User: An arginine in a loop stands out beside the strands where my nanobody is modelled to bind. The target is a putative snRNP Sm-like protein from a Nitrosopumilales archaeon.

Target: MSSDIVNILEGCINKVIRIRLRNNRMIRGTLQTFDIYMNLTLSKSEDITDDEAENLDHILLRGDNIIAVYLPDN

Starting nanobody: QVQLQESGGGLVQAGGSLRLSCAASGRTSSLEFMGWFRKAPGKEREFVAAIYWSGDIIYYADSVKGRFAFSRDNAKNTVYLQMNSLKPEDTAVYYCVADEGYLLYVSDPESWDYWGQGTQVTVSS

Computed backbone of the complex, before any changes:
Amino acid sequence: MSSDIVNILEGCINKVIRIRLRNNRMIRGTLQTFDIYMNLTLSKSEDITDDEAENLDHILLRGDNIIAVYLPDN
Amino acid sequence: QVQLQESGGGLVQAGGSLRLSCAASGRTSSLEFMGWFRKAPGKEREFVAAIYWSGDIIYYADSVKGRFAFSRDNAKNTVYLQMNSLKPEDTAVYYCVADEGYLLYVSDPESWDYWGQGTQVTVSS
């Protein structure tokens, strides 16, 4: 795992991020933790793939299904 | 299919400790997550903790953080929940749970594919 990716994700702890999954779903949530495999835990999460957001609360996500992470503006 | 068998429940005084075990059998190579839920009389099933089957993250409900420690032994297809500083409000049937998906809505019982039969934990005041 690249140290650049670790530094970026550490900067995103407690911030809202968006995640594109291999099945084309888009998840938005507050990043709580991650590991070196890019497994993520998110809080206050929503599935925002469609126009109607679906509240998911806390989720665990496997890193091998993530194709993109969209960082906060800051 | 995956079968889950809990053990280690019992009666303990407040402040005491118990260690729960859950052995998985069947097609365990497909498992991605394992966890624990609990159900107290008159309450909904409550998420307790989850662990990635392969990975470093362990996720705990706020009510048990710092008191419970979740671990796994992949060679034995077994997970353990060390419960310390037990309180009467921890009294419940504890269910081992497992899931094969890549995304887990941890607090939703319907998100979990497999459920054990439960083991009773009773904490006397």

How do they meet?

Model: That arginine, target R62, meets all three of the binder's CDR loops. CDR3 also runs along target H58 to L61, while CDR2 reaches target D35 and N39. Numbering is sequential along each chain, rather than an antibody scheme. Each variant's structure and change in binding are computed, not measured.

User: The first candidate changes the binder's L to F at position 103 and L to Y at position 104. What happens?

Model: In CDR3, L103 rests against target I27, I59 and L61, while L104 touches target L60 and pairs with its backbone. Computed binding goes down, and no reliable pose emerges. The rings may be too bulky, though neither can be blamed alone.

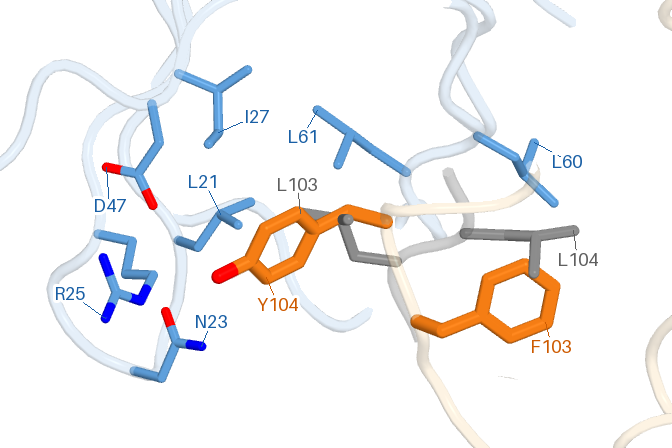
L to F at position 103 and L to Y at position 104 near target I27, L60 and L61, with old side chains gray, new ones orange and target residues blue. Throughout, dashed lines are the polar contacts of just the one model drawn; the description keeps to bonds found in a majority of the models.

User: What about I to T at position 57?

Model: This CDR2 isoleucine lies against target F34, D35, N39, L40 and T41. The candidate is predicted to bind worse than the start, and its placement is uncertain. Smaller, more polar threonine probably covers that patch poorly.

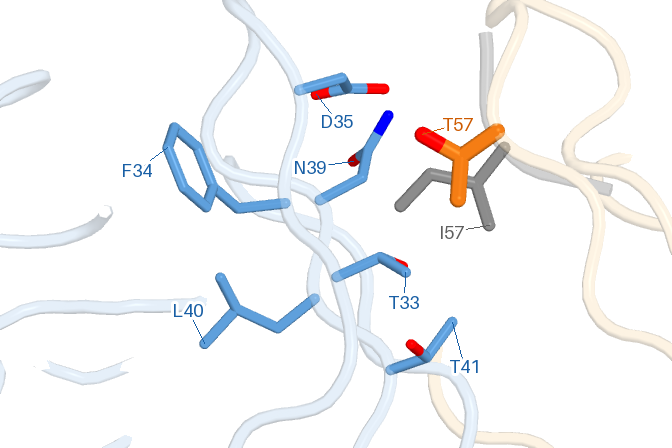
I to T at position 57, beside target F34, N39 and T41.

User: And I to T at position 57 together with Y to L at position 105?

Model: Besides that same CDR2 patch, this involves CDR3's Y105, which leans on target L56 and I59. The pair is predicted to destabilize the complex, leaving no dependable pose. Threonine is unfavorable alone, so leucine's effect remains unclear.

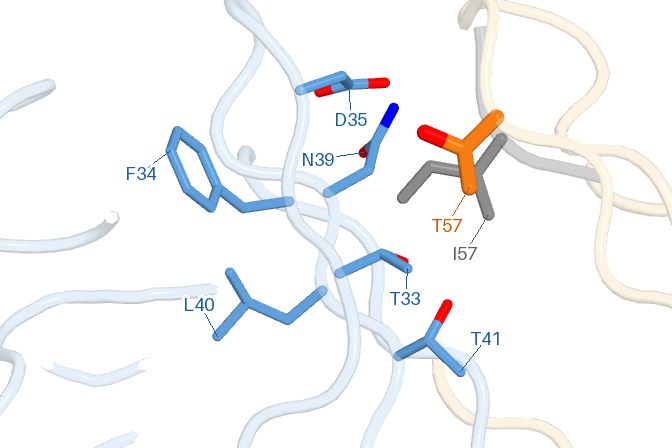
I to T at position 57, one of the paired mutations, near target D35, N39 and L40.

User: How does D to Q at position 56 fare?

Model: Binder D56, in CDR2, touches target D35 and forms a backbone hydrogen bond with it, despite their shared negative charge. Computed binding drops. Removing the repulsion sounds helpful, and without a trustworthy pose the contacts cannot explain the loss.

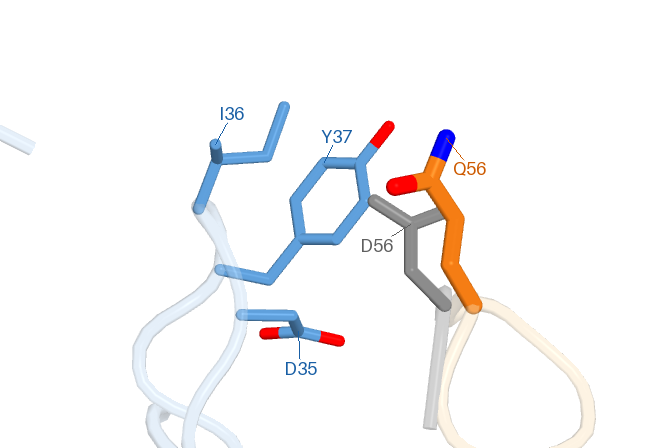
D to Q at position 56, with target D35, I36 and Y37.

User: What does Y to N at position 105 do?

Model: It replaces the ring lying on target L56 and I59. Computed binding goes up, making this the best design so far. N105 still touches target L56 and now hydrogen-bonds to its backbone. Binder L103 also reaches that leucine, while binder Y102 gains contact with target L21 and a hydrogen bond to target R25. The short amide may let CDR3 settle closer.

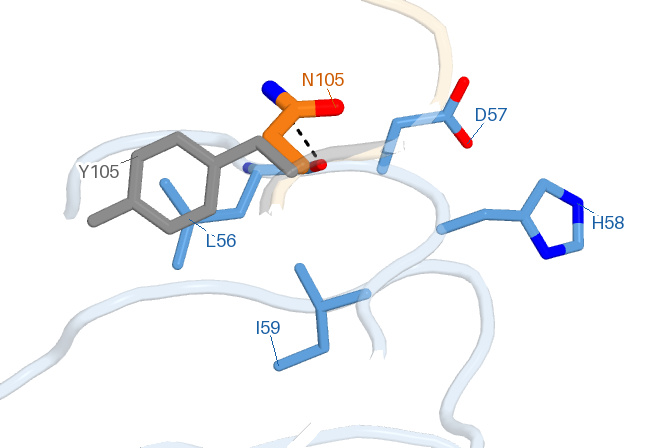
Y to N at position 105, alongside target L56 to I59.

User: Keeping N105, what about Y to F at position 59 with V to I at position 106?

Model: Both Y59 in CDR2 and V106 in CDR3 touch target H58 and L60. Each hydrogen-bonds to H58, the valine backbone to backbone. This candidate is predicted to bind worse. F59 loses its hydrogen bond and its L60 contact, whereas I106 keeps valine's contacts, but the pair alone cannot show which mutation is responsible.

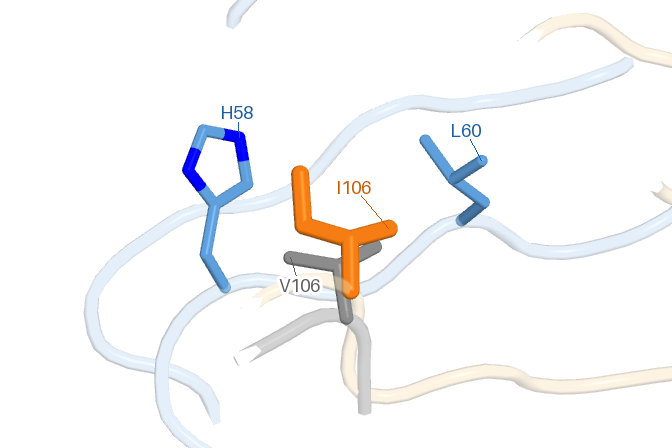
V to I at position 106, next to target H58 and L60.

User: Suppose we combine L to T at position 103 and N to L at position 105?

Model: Binder L103 now sits among target I27, L56, I59 and L61, and N105 bonds to that L56's backbone. Computed binding falls sharply, with no credible pose. Threonine offers less nonpolar surface and leucine's side chain cannot hydrogen-bond, so either could contribute.

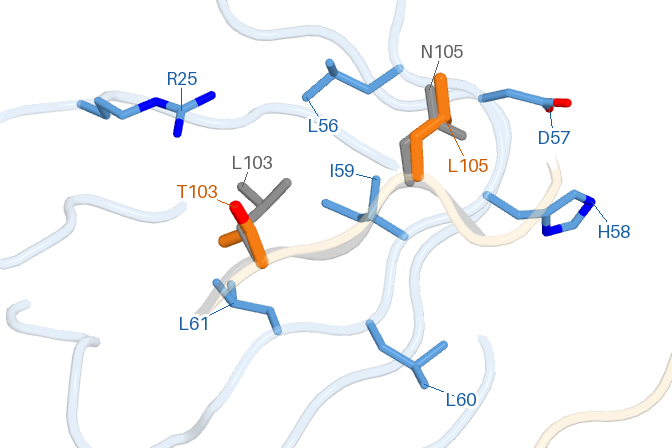
L to T at position 103 and N to L at position 105, laid onto the earlier design's pose near target L56, I59 and L61.

User: What about G to A at position 55?

Model: This CDR2 glycine only grazes target D35, Y37 and N39. The mutation is predicted to destabilize the complex. Alanine still brushes D35 and N39, but neighboring binder D56 loses its contact and backbone hydrogen bond with target D35. Glycine may permit a loop shape that alanine disfavors.

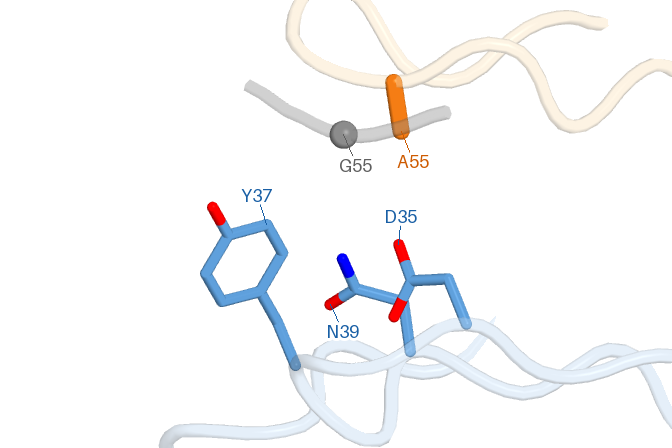
G to A at position 55, near target D35, Y37 and N39.

User: And L to R at position 103?

Model: The leucine occupies the hydrophobic cluster of target I27, L56, I59 and L61. With arginine, the nanobody is predicted to bind far worse and cannot be placed reliably. Burying a charge among those side chains is probably costly.

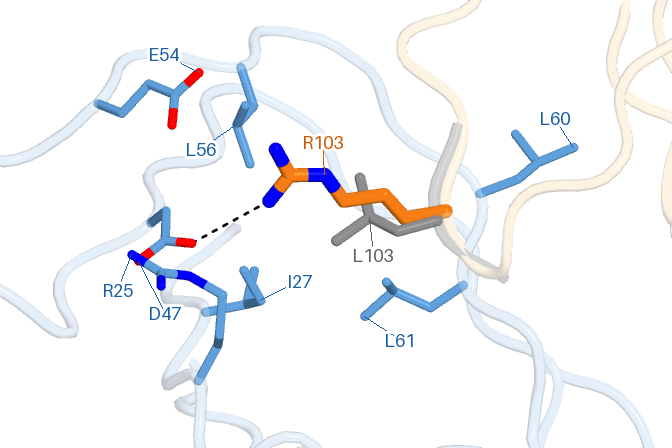
L to R at position 103, with target R25, I27, L56 and L61.

User: How about L to F at position 103 alone?

Model: The leucine in that same cluster gives way to a nonpolar ring. Computed binding goes down steeply, and the pose is unresolved. Hydrophobicity seems insufficient, perhaps because a broad, rigid ring does not fit.

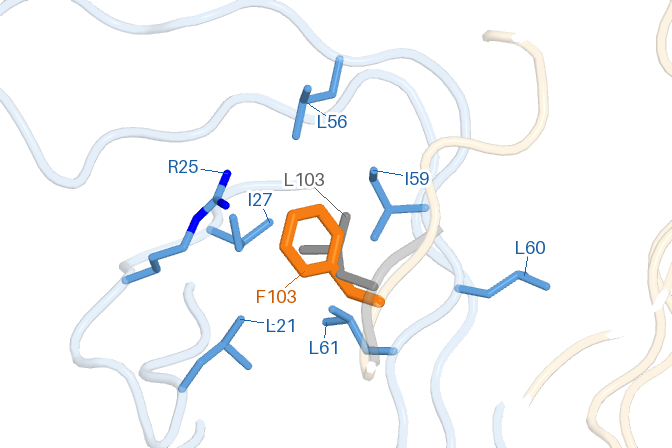
L to F at position 103, among target I27, I59 and L61.

User: What happens with L to I at position 103 plus L to S at position 104?

Model: The first leucine faces the cluster, and the second lies on target L60, pairing with its backbone. Together the mutations are predicted to destabilize the complex greatly. No convincing pose remains, though altered branching and lost nonpolar surface could both matter.

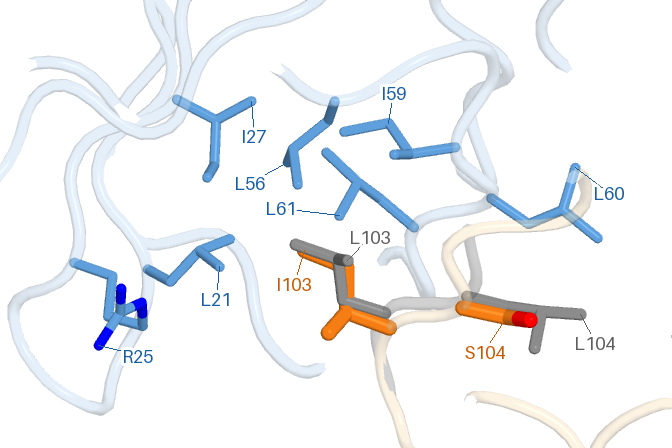
L to I at position 103 and L to S at position 104, by target I27, I59, L60 and L61.

User: And L to I at position 103 by itself?

Model: This moves a branch in the side chain touching target I27, L56, I59 and L61. Computed binding declines. I103 loses target L56, and binder Y102 loses its hydrogen bond to target R25, suggesting that leucine's exact shape matters. The predicted loss is smaller than with S104 included, so serine probably adds its own cost.

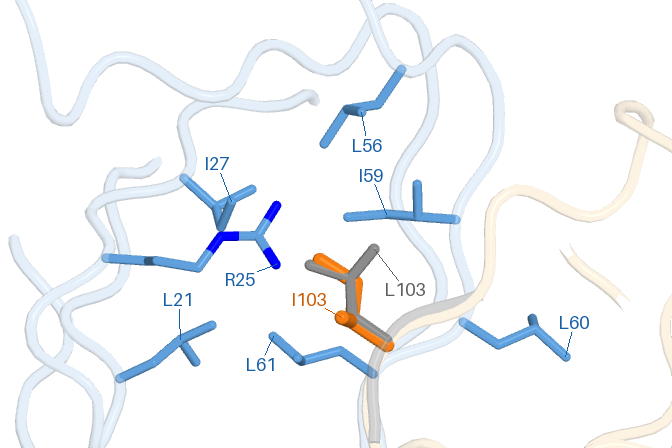
L to I at position 103, facing target R25, I27, L56 and L61.

User: What about E to Q at position 32 with L to V at position 104?

Model: E32, in CDR1, forms a salt bridge with target R62, while binder L104 lies along target L60. This candidate is predicted to bind better and becomes the best design so far. Q32 stays against R62 with a hydrogen bond replacing the salt bridge, and V104 keeps leucine's contacts. Valine's preference for extended backbones may help, but neither mutation can be credited separately.

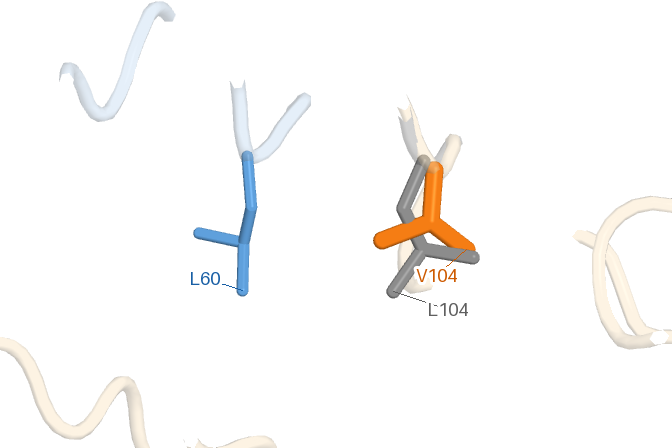
L to V at position 104, beside target L60.

User: Carrying Q32, V104 and N105 forward, what does Y to F at position 59 do?

Model: The tyrosine touches target H58 and L60 and hydrogen-bonds to the histidine. Computed binding is essentially unchanged, so tyrosine stays. Phenylalanine touches both residues without the hydrogen bond, suggesting that the hydroxyl adds little.

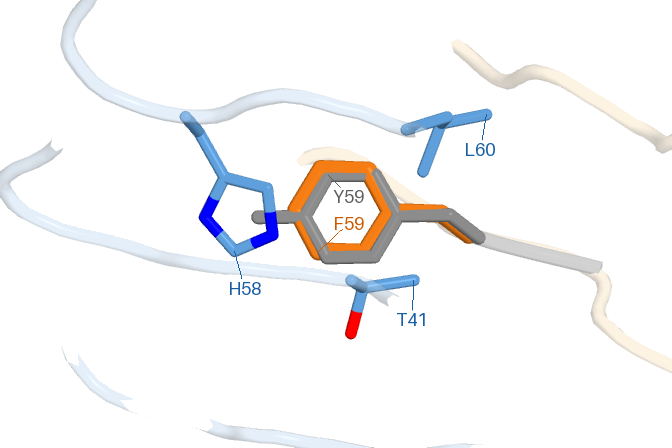
Y to F at position 59, with target T41, H58 and L60.

User: And V to I at position 106?

Model: The valine pairs with the backbone of target H58 and rests on H58 and L60. Isoleucine is predicted to bind worse. Its contacts are the same, so they do not explain why. The result does suggest that I106 contributes to the earlier loss alongside F59.

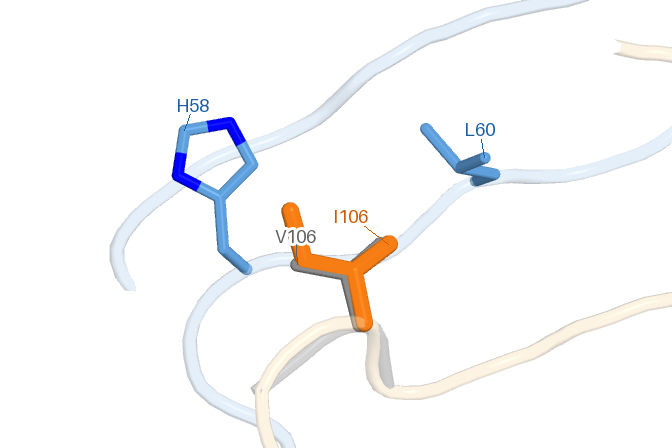
V to I at position 106, against target H58 and L60.

User: How does Y to R at position 102 fare?

Model: In the best design so far, this CDR3 tyrosine touches target N65 and pairs with the backbone of target R62. Computed binding goes down. Arginine keeps those interactions, adding packing against R62 and a salt bridge to target D64. Placing a positive charge beside R62, or losing the ring, may outweigh those gains.

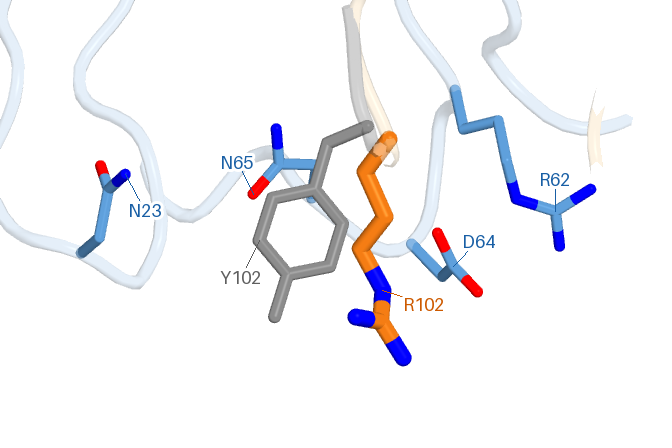
Y to R at position 102, near target R62, D64 and N65.

User: What about Y to M at position 52?

Model: This CDR2 tyrosine contacts target N39, L60, L61 and R62 and hydrogen-bonds to the backbones of target L40 and L61. The mutation is predicted to stabilize the complex, and it is kept. Methionine touches only N39 and L60. Binder I57 gains contact with target L60, while binder V104 stops packing against it. A flexible side chain may let CDR2 fit more comfortably, although the contacts alone do not explain the gain.

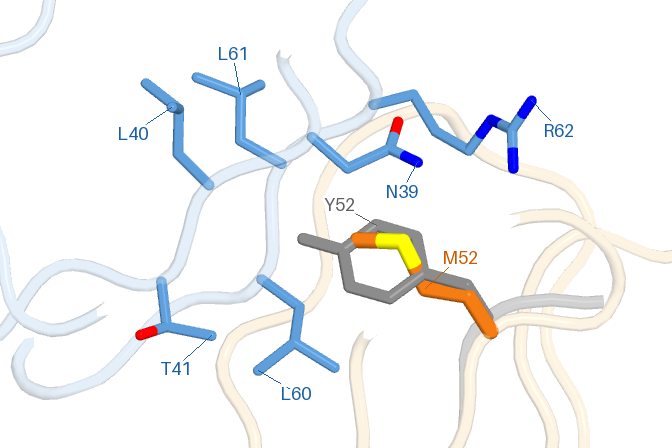
Y to M at position 52, among target N39, L40, L60 and R62.

User: Which design comes out best overall?

Model: The one carrying Q32, M52, V104 and N105 is predicted to bind far better than the start, with a confidently modelled interface.

Its sequence: QVQLQESGGGLVQAGGSLRLSCAASGRTSSLQFMGWFRKAPGKEREFVAAIMWSGDIIYYADSVKGRFAFSRDNAKNTVYLQMNSLKPEDTAVYYCVADEGYLVNVSDPESWDYWGQGTQVTVSS

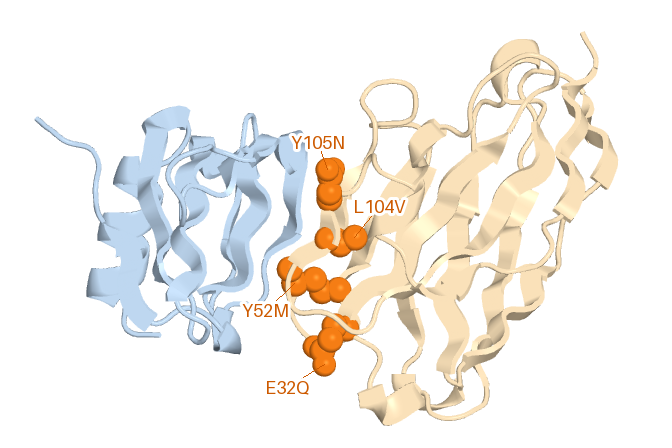
The whole final complex, with the target pale blue, the binder pale orange and the mutated side chains as orange spheres.

User: So what does this target want from a binder?

Model: The predictions favor a CDR3 whose backbone at positions 102, 104 and 106 pairs with target R62, L60 and H58. Among the side chains tried, they prefer tyrosine at 102, leucine at 103 for the hydrophobic cluster, asparagine at 105 for target L56's backbone, and compact valine at 106. Valine at 104 is favored together with glutamine at 32, which hydrogen-bonds to target R62.

In CDR2, they favor methionine at 52, glycine at 55, aspartate at 56 and nonpolar isoleucine at 57, with either tyrosine or phenylalanine at 59.

They argue most strongly against charge or a ring at 103, and also against isoleucine at 103 or 106, serine at 104, threonine at 57 and arginine at 102. An extra salt bridge or hydrogen bond does not guarantee better computed binding here, where side-chain fit appears to matter more.